The target, an HTH arsR-type domain-containing protein from Bacillus: MNNTQNHQLKISEENIEMLKILAHPSRVRIVLTLLSNKILNVAEMVNILQMPQPTVSQHLSKMKGKILGSDRRGLEVYYYISNPKIPQIIEILASTNK

The starting binder, an antibody Fv with heavy and light chains: VH: EVQLVQSGAEVKKPGSSVKVSCKASGGTLIDDIFSWVRQAPGQGLEWMGGIVPLIRKINYAQKFQGRVTITADESTSTAYMELSSLRSEDTAVYYCARHNFPSEPEDEPSWGQGTLVTVSS VL: NFMLTQPHSVSESPGKTVTISCTRSSGIIALYGTYWYQQRPGSAPTTVIYRGHNRPSGVPDRFSGSIDSSSNSASLTISGLKTEDEADYYCQSEEGLSYQMVFGGGTKLTVL

The predicted pose of the binder on its target:
């Protein structure tokens, strides 16, 4: 745990950037939707979230590679949560713990 | 509407392998998640593993790790489950299940009819 | 790792309402997909509720699903019970990003 007093408490720059990206109401809504629905394309997310497609696409672009993975299948791009820390973080945040 | 049709019942000896197929038909697209679930006589449902061809991900239950192999052939819309080193306690009905993404009603979750595998000496 | 706990059996008269509970031992049930399956003797399971409250085409609207976050549980409610509803009912939830299906032990519904 502790290499030096400060070294054991370090959070990687990649994880700090992931937290910055996650800190947006719309992106949290997208994450919650993907936790329960597993894999969605853009049209499905637009329909579920009732968000304009350009808005959804912009948020997905910001999360890709840090929070979300994607795969192209034909004309559609499918998104899913790829970062294993995300379910853990969401469970901590959603807990009504005491 | 998607229907899952599984291969026929099999009788196997201990130590052998069985490969069960599950073909999606009815003119729809491939389900994004195929799971294999078994039910021993008088028992509940037990997940064995699953495949998500869209993202090329395969997961196995720890209990079956090393004995089960799950594959899919997208060109024939067919998923396969192979269980090796069979034992008498592997006697069960083996189901495939398709979990789809929440989308159109015709993409509803569905189950195959089941494949009875009997392991006897 | 978590468990789903269901009652072993429930019974009720035709025309009445029954509720089958499914309690998740750890994690937050509301964050993941929850499913209910009906299995009649000698038959494959069929989906009656998917992703918490959605009904597949052909499932009567007297079947409903709900989530109670305070008890970390899902419920299947069947109103207007019919004798053909007599079956085993399984709840199912998901494990993280593995897409593992975790099943409850099943509930035998008897319609008397």
């Amino acid at each position: 745990m502790n290499n030096t007093q400060n070294h054991q408490l370090k959070i990687s720059e990649e994880n700090i950037e992931m937290l910055k990206i996650l800190a947006h109401p719309s992106r949290v809504r997208i994450v919650l939707t993907l936790l329960s629905n597993k894999i969605l394309n853009v049209a499905e997310m637009v329909n579920i979230l009732q968000m304009p497609q350009p808005t959804v696409s912009q948020h997905l672009s910001k999360m890709k590679g840090k929070i979300l993975g994607s795969d192209r299948r034909g004309l559609e791009v499918y998104y899913y949560i790829s970062n294993p820390k995300i379910p853990q973080i969401i469970e901590i945040l959603a807990s009504t713990n005491k | 509407e998607v229907q899952l049709v599984q291969s026929g019942a099999e009788v196997k000896k201990p130590g052998s392998s069985v490969k069960v197929s599950c073909k999606a038909s009815g003119g729809t697209l491939i389900d994004d998640i195929f799971s294999w679930v078994r039910q021993a006589p008088g028992q509940g449902l037990e997940w064995m593993g699953g495949i998500v061809p869209l993202i090329r991900k395969i997961n196995y239950a720890q209990k079956f790790q090393g004995r089960v192999t799950i594959t899919a052939d997208e060109s024939t819309s067919t998923a396969y489950m192979e269980l090796s080193s069979l034992r008498s306690e592997d006697t069960a009905v083996y189901y495939c299940a398709r979990h789809n993404f929440p989308s159109e009603p015709e993409d509803e979750p569905s189950w195959g009819q089941g494949t009875l595998v009997t392991v006897s000496s | 790792n978590f468990m789903l706990t269901q009652p072993h059996s429930v019974s009720e008269s035709p025309g009445k309402t029954v509720t089958i509970s499914c309690t998740r031992s750890s994690g937050i049930i509301a964050l993941y997909g929850t499913y209910w399956y009906q299995q009649r003797p000698g038959s494959a399971p069929t989906t009656v509720i998917y992703r918490g409250h959605n009904r597949p085409s052909g499932v009567p609207d007297r079947f409903s699903g709900s989530i109670d976050s305070s008890s970390n549980s899902a419920s299947l409610t069947i109103s207007g019970l019919k004798t053909e509803d007599e079956a085993d009912y399984y709840c199912q939830s998901e494990e993280g990003l593995s897409y593992q299906m975790v099943f409850g032990g099943g509930t035998k519904l008897t319609v008397l």

The site takes in the target's Lys38 to Asn41 loop and its flanking helices, strands bearing Arg73, Tyr78 and Ile81, and a helical face running from Pro87 through Glu91 to Ser95. Binder residues are marked heavy or light and numbered sequentially along each chain. All structures and binding outcomes here are computed predictions, untested by experiment.

Light Tyr32, in CDR-L1, rests against target Glu91 and hydrogen-bonds to it. How would a binder differing from the start only by light Tyr32Asn compare in predicted affinity?

Its predicted affinity is far lower, so the starting design stays. The variant cannot be placed reliably on the target, but asparagine is probably too short to replace either the ring's packing or the hydrogen bond.

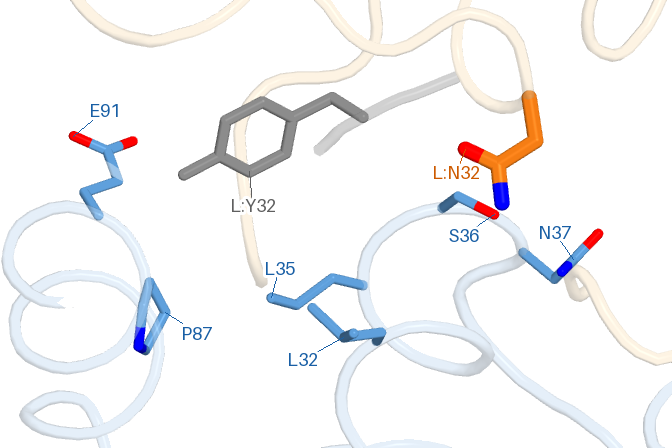
Light Tyr32Asn laid onto the earlier pose near target Pro87 and Glu91, with the old side chain gray, the new one orange and target residues blue. These views use one predicted model apiece and draw its polar contacts as dashes; the text goes by what most predictions agree on, which may be fewer bonds.

Heavy Pro102, in CDR-H3, lies against target Asn37 and Leu40, while light Glu94, in CDR-L3, forms a salt bridge with target Lys38. Does heavy Pro102Leu/light Glu94Tyr make a better binder?

No, it is predicted to make a worse one and is dropped. No dependable pose emerges. Losing the charge pair or proline's rigidity could be responsible, and this round cannot separate the two.

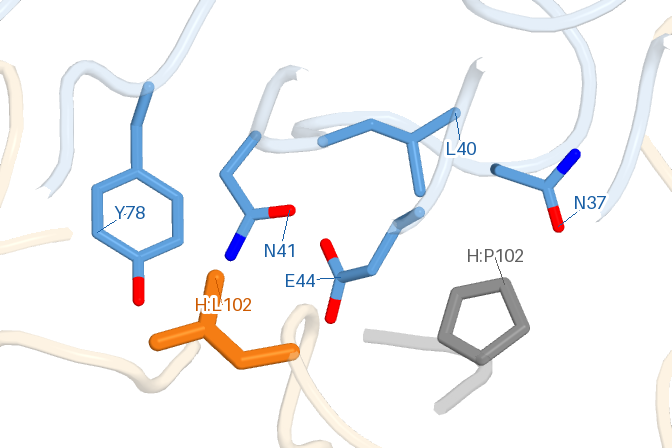
Heavy Pro102Leu laid onto the earlier pose near target Asn37 and Leu40.

Light Leu97, in CDR-L3, nestles against target Ile81 and Pro87. Does light Leu97Gln hurt or help binding?

It hurts predicted binding badly, and leucine stays. The variant's placement is uncertain, but a polar amide would likely give up water for little return on this nonpolar patch.

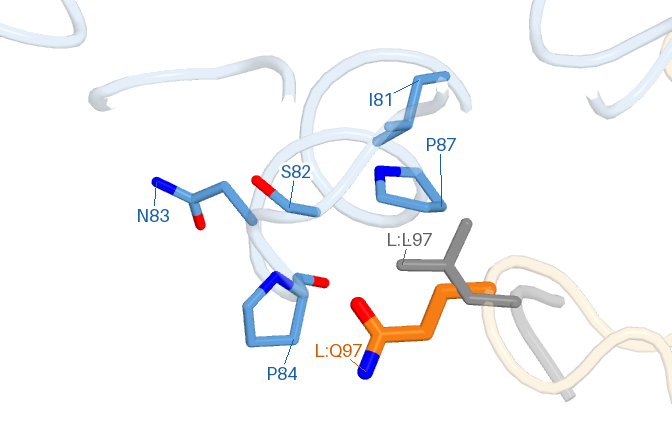
Light Leu97Gln beside target Ile81, Pro84 and Pro87.

Heavy Glu104, in CDR-H3, has no lasting contact with the target. Is binding diminished in the heavy Glu104Ser variant?

No, predicted binding is enhanced, and this becomes the best design so far. Serine makes no lasting contact either, so the contacts do not explain the gain. An indirect effect on the loop's shape or charge is possible.

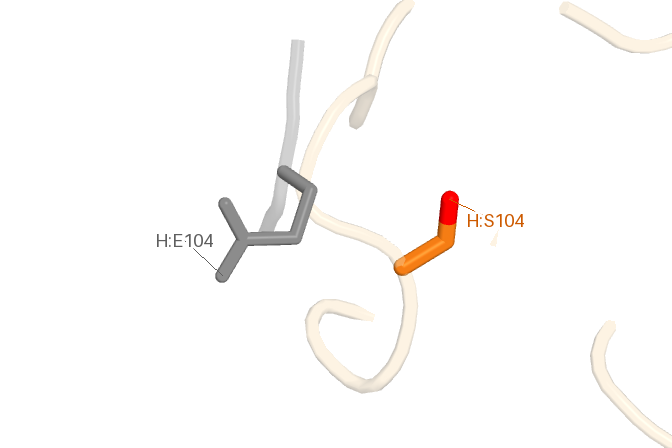
Heavy Glu104Ser, with the old binder laid onto the new pose and no target residue near enough to draw.

In this new background, light Tyr32 still leans on target Glu91 and hydrogen-bonds to it. With light Tyr32Leu, is binding tightened or loosened?

It is greatly loosened, by the look of the prediction, and tyrosine is kept. There is no trustworthy pose to inspect, but hydrophobic bulk alone seems a poor substitute for a flat ring tipped with a hydroxyl.

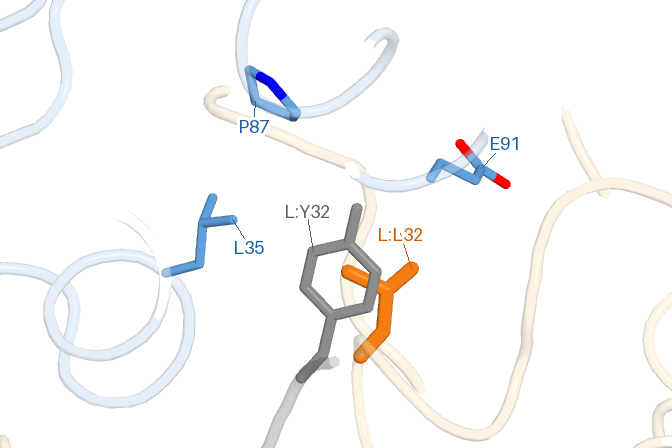
Light Tyr32Leu near target Leu35, Pro87 and Glu91.

Heavy Phe101, in CDR-H3, sits against target Ile39. Would swapping the best design so far for the heavy Phe101Tyr variant be an improvement?

No, it is a predicted setback, so phenylalanine stays. Tyrosine still touches target Ile39, which leaves no clear explanation in the contacts. Its hydroxyl may be costly to bury without a partner.

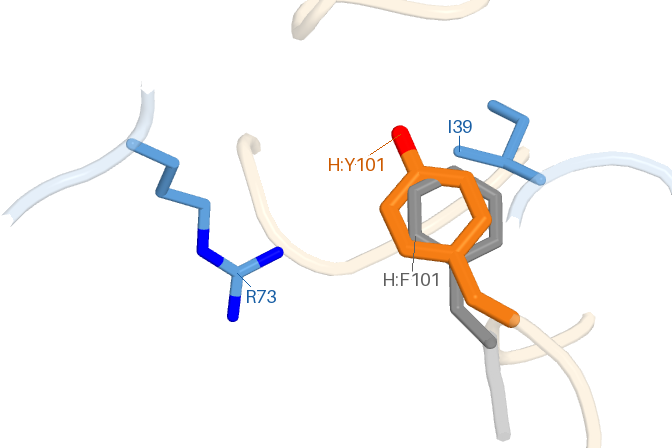
Heavy Phe101Tyr with target Ile39 and Arg73.

Light Arg51, in CDR-L2, now only grazes target Ser36 and Asn37. If light Arg51Leu is the sole change, how does predicted affinity compare?

It is computed to be higher, and the substitution is carried forward with heavy Ser104. Leucine grazes the same residues, so added packing is an unlikely cause. In the starting design the arginine lies near target Lys38, which suggests that removing its positive charge eases a repulsion.

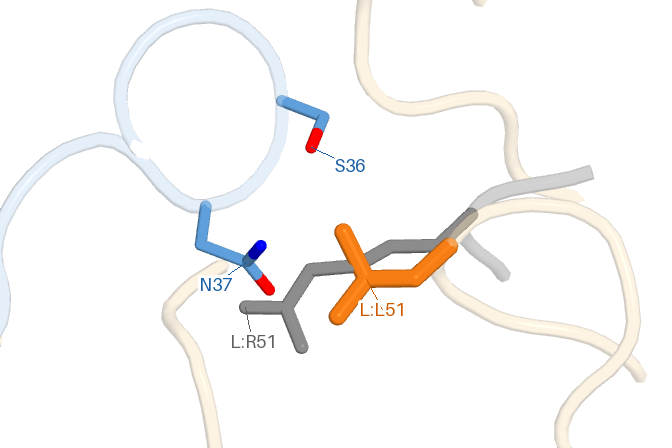
Light Arg51Leu beside target Ser36 and Asn37.

With light Leu51 in place, light Tyr32 retains its packing and hydrogen bond at target Glu91. Does light Tyr32Leu make this version a better binder?

No, the prediction is for a far worse one, and it is discarded. Again no reliable pose is found. The gain in CDR-L2 apparently does not relieve the dependence on this tyrosine.

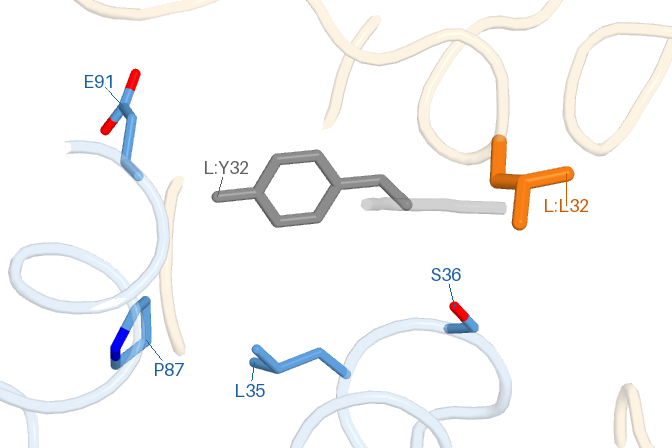
Light Tyr32Leu near target Leu35, Ser36, Pro87 and Glu91.

In the best design so far, heavy Phe101 brushes target Asn37, Leu40 and Glu44, and light Tyr32 holds target Glu91 as before. Does combining heavy Phe101Tyr/light Tyr32Leu help or hurt?

It severely hurts modelled binding, and neither substitution is kept. The pose is unresolved. Each was unfavorable alone in earlier rounds, and nothing suggests that one compensates for the other.

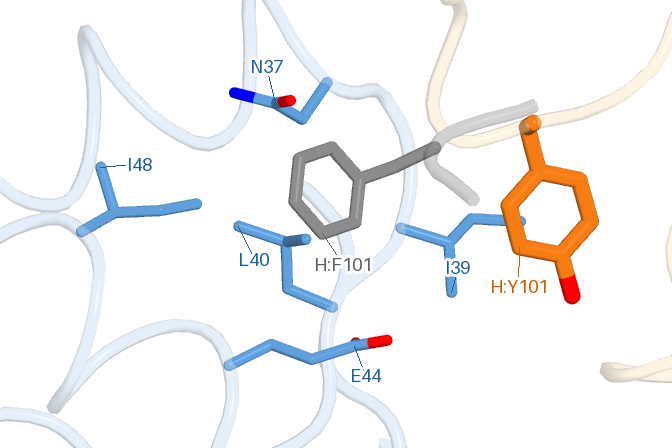
Heavy Phe101Tyr among target Asn37, Leu40, Glu44 and Ile48.

Light Leu51 skims target Ser36 and Asn37, while light Gly96, in CDR-L3, has no consistent partner. Is binding diminished with light Leu51Arg/Gly96Val?

Yes, predicted binding is diminished, and the pair is set aside. Arginine hydrogen-bonds to target Asn37 and the Ser36 backbone but comes close to the like charge of Lys38. Valine meets target Leu35 and Pro87, while light Leu97 loses Pro87. Repulsion or displacement of that leucine may outweigh the new contacts, which include a salt bridge from heavy Glu74 to target Arg73.

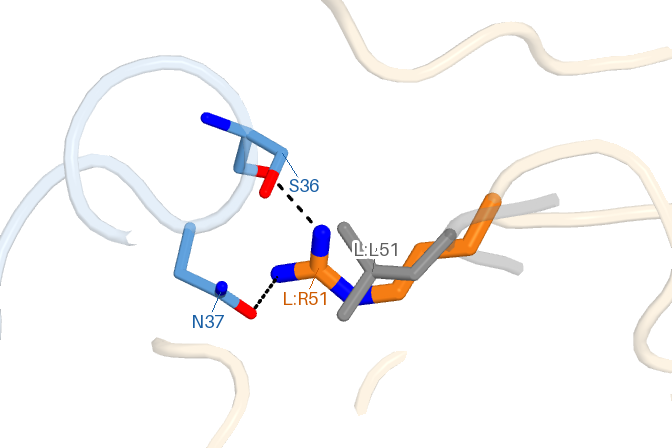
Light Leu51Arg beside target Ser36 and Asn37.

Heavy Asp31, in CDR-H1, scarcely reaches target Tyr78, and light Tyr99, in CDR-L3, lies along target Lys38. Does heavy Asp31Arg/light Tyr99Trp tighten or loosen binding?

It tightens predicted binding, and both substitutions join the best design so far. Arginine packs against target Ile39 and Tyr78 and forms a salt bridge with Glu44, while tryptophan covers target Ile39 as well as Lys38. Heavy Ile30 also gains target Tyr78, and heavy Glu74 pairs with target Arg73. Better charge matching and broader packing plausibly help, though neither substitution can be credited alone.

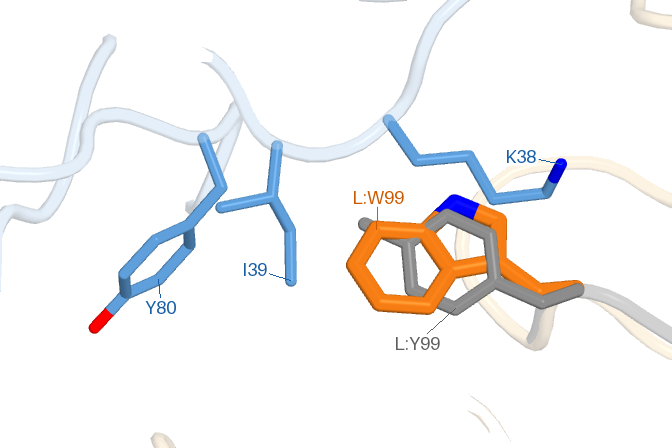
Light Tyr99Trp with target Lys38, Ile39 and Tyr80.

Heavy Arg31 now engages target Ile39, Glu44 and Tyr78, and light Leu97 rests on target Ile81 and Pro87. Would moving to heavy Arg31Lys/light Leu97Val improve the design?

No, it is a computed setback and is not adopted. Lysine makes no salt bridge and only brushes target Tyr78, whereas valine keeps leucine's partners and adds target Pro84. This hints that positive charge alone cannot replace arginine's reach, but valine may share the blame.

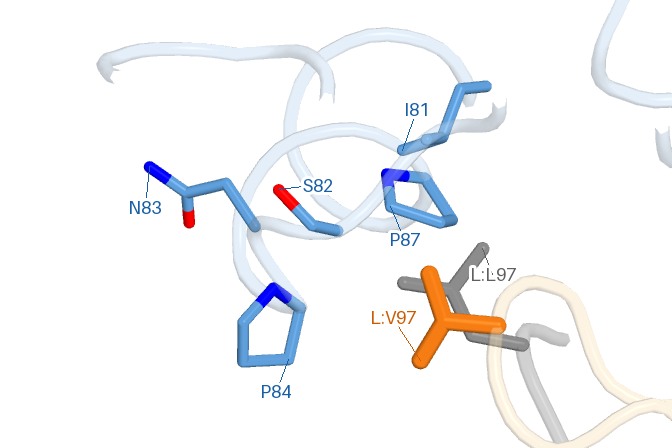
Light Leu97Val beside target Ile81, Pro84 and Pro87.

Light Ile28, in CDR-L1, covers target Glu91, Ala94 and Ser95. How would affinity compare in a version differing only by light Ile28Ser?

It is expected to be lower, so isoleucine remains. Serine has just a glancing contact with target Glu91, and several heavy-chain contacts shift. A small polar side chain probably leaves too much of this helix uncovered.

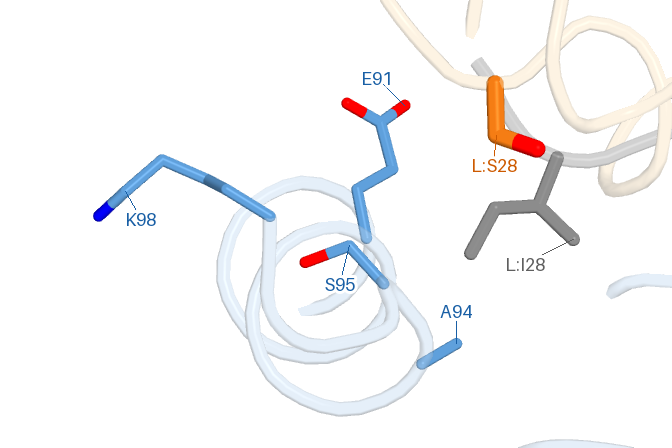
Light Ile28Ser facing target Glu91, Ala94 and Ser95.

Nearby, light Leu31 presses against target Ile90 and Glu91. Does light Leu31Asn make a better binder?

No, it makes a far worse one in the prediction, and leucine is retained. Asparagine loses target Ile90 and hardly meets Glu91, while heavy Ile30 and Arg31 also lose packing. The leucine seems to be a hydrophobic anchor that helps seat both chains.

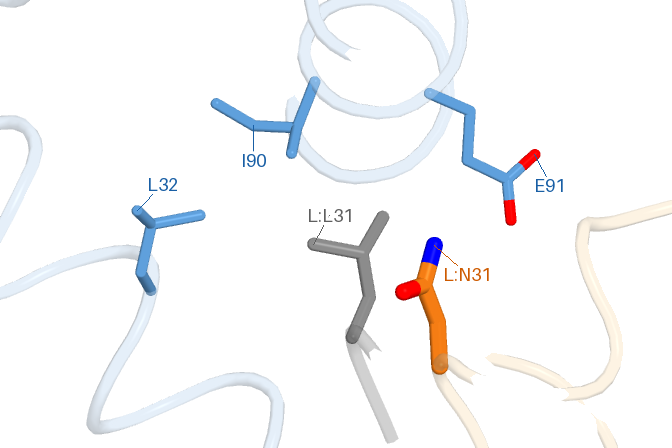
Light Leu31Asn near target Leu32, Ile90 and Glu91.

Heavy Leu54, in CDR-H2, fits among target Ile39, Asp71, Arg73 and Tyr78. Does heavy Leu54Trp hurt or help?

It hurts computed binding and is dropped. Tryptophan keeps the other partners but misses target Tyr78. Heavy Ile30 loses that tyrosine too, and heavy Phe101 loses target Leu40, so the larger ring may be nudging neighboring loops out of place.

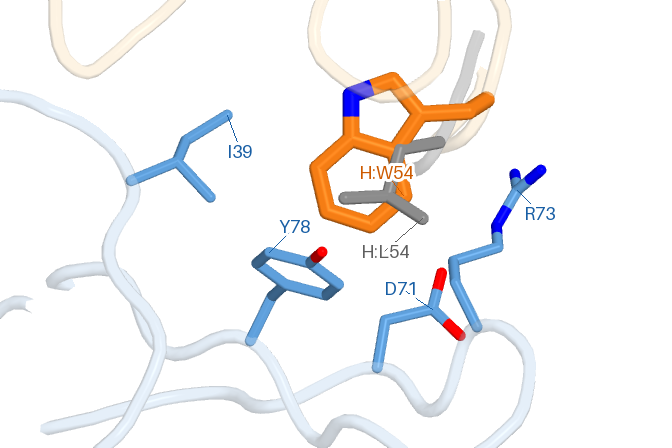
Heavy Leu54Trp among target Ile39, Asp71, Arg73 and Tyr78.

Heavy Ser103, in CDR-H3, lightly touches target Glu44, while light Leu31 sits on target Ile90 and Glu91. Is binding diminished in the heavy Ser103Arg/light Leu31Phe variant?

Yes, modelled binding is diminished, and the best design so far stands. Arginine hydrogen-bonds to the backbone of target Ser36 but brings positive charge near Lys38. Phenylalanine keeps leucine's contacts and adds target Ala94. Repulsion would echo the behavior of light Arg51, although the ring's bulk could also matter.

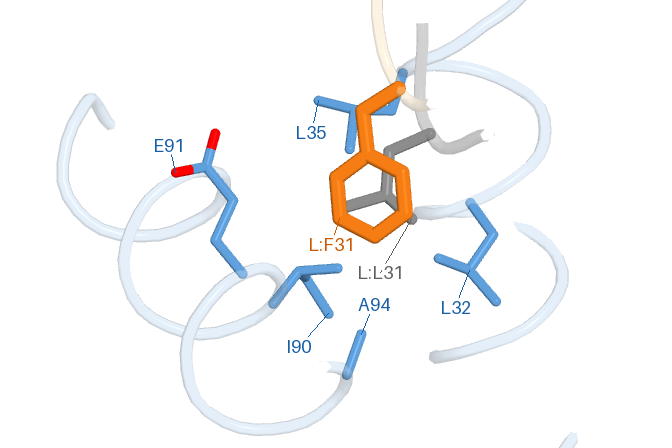
Light Leu31Phe near target Ile90, Glu91 and Ala94.

Heavy Arg31 bridges to target Glu44 and lies against Ile39 and Tyr78, while light Leu51 skims target Ser36 and Asn37. With heavy Arg31Tyr/light Leu51Ile, is binding tightened or loosened?

It is loosened, according to the prediction, and neither change is kept. Tyrosine rests on target Arg73 and Tyr78, giving up Ile39 and the salt bridge, while isoleucine skims the same residues as leucine. The lost bridge is a plausible cause, though this round does not isolate it.

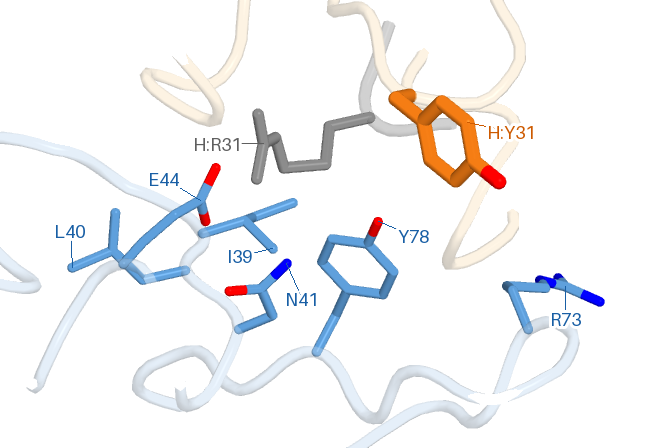
Heavy Arg31Tyr with target Ile39, Glu44, Arg73 and Tyr78.

Light Tyr32 continues to pack against target Glu91 and hydrogen-bond to it. Would switching to light Tyr32Phe improve on the best design so far?

No, it is a predicted setback, and tyrosine stays. Phenylalanine preserves the packing but loses the hydrogen bond, and a new salt bridge from light Arg24 to target Glu91 does not rescue it. The drop is milder than with asparagine or leucine in earlier backgrounds, suggesting that ring and hydroxyl both contribute.

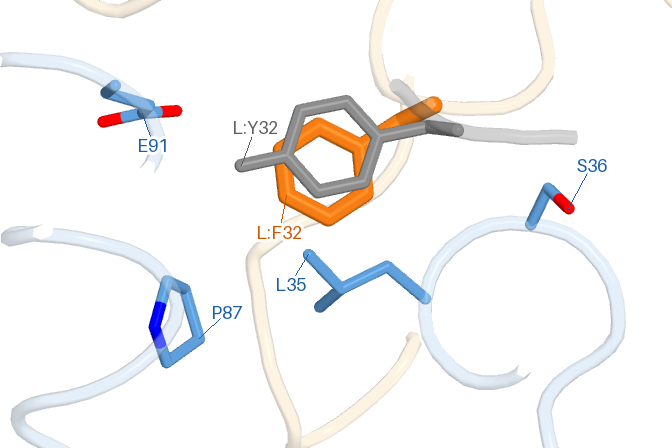
Light Tyr32Phe near target Leu35, Pro87 and Glu91.

The best design overall carries heavy Asp31Arg/Glu104Ser and light Arg51Leu/Tyr99Trp. It is predicted to bind far better than the start, with moderate confidence in the modelled interface.

Its sequence: VH: EVQLVQSGAEVKKPGSSVKVSCKASGGTLIRDIFSWVRQAPGQGLEWMGGIVPLIRKINYAQKFQGRVTITADESTSTAYMELSSLRSEDTAVYYCARHNFPSSPEDEPSWGQGTLVTVSS VL: NFMLTQPHSVSESPGKTVTISCTRSSGIIALYGTYWYQQRPGSAPTTVIYLGHNRPSGVPDRFSGSIDSSSNSASLTISGLKTEDEADYYCQSEEGLSWQMVFGGGTKLTVL

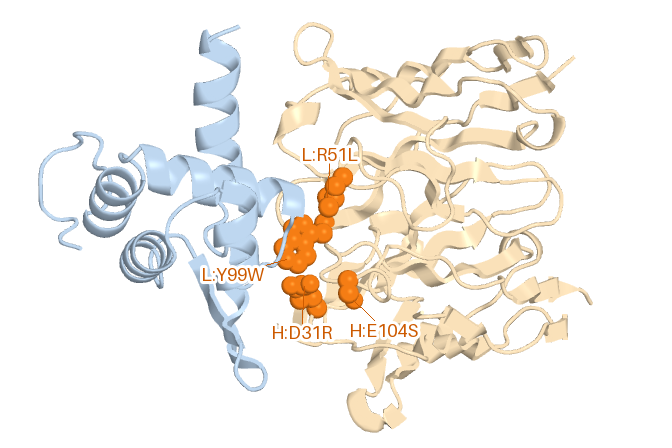
The final complex, with the target pale blue, the binder pale orange and side chains that differ from the start as orange spheres.

Along the target's Glu91 helix, the predictions favor a hydrogen-bonding tyrosine at light 32 amid aliphatic side chains: light Ile28 over target Ala94, light Leu31 on target Ile90, and light Leu97 on target Ile81 and Pro87. Polar replacements for these aliphatic residues fare poorly, especially at light 31 and 97, as does every replacement tried for the tyrosine.

Around target Lys38 and Ile39, the favored design has an acidic side chain at light 94, a broad aromatic at light 99, and an arginine at heavy 31 that reaches target Glu44, though the evidence for these comes from paired substitutions. The predictions also prefer leucine to tryptophan at heavy 54, phenylalanine to tyrosine at heavy 101, and serine to glutamate at heavy 104, away from direct contact. They lean against positive charge near target Lys38, as at light 51 and possibly heavy 103, and against adding contacts at the expense of existing packing.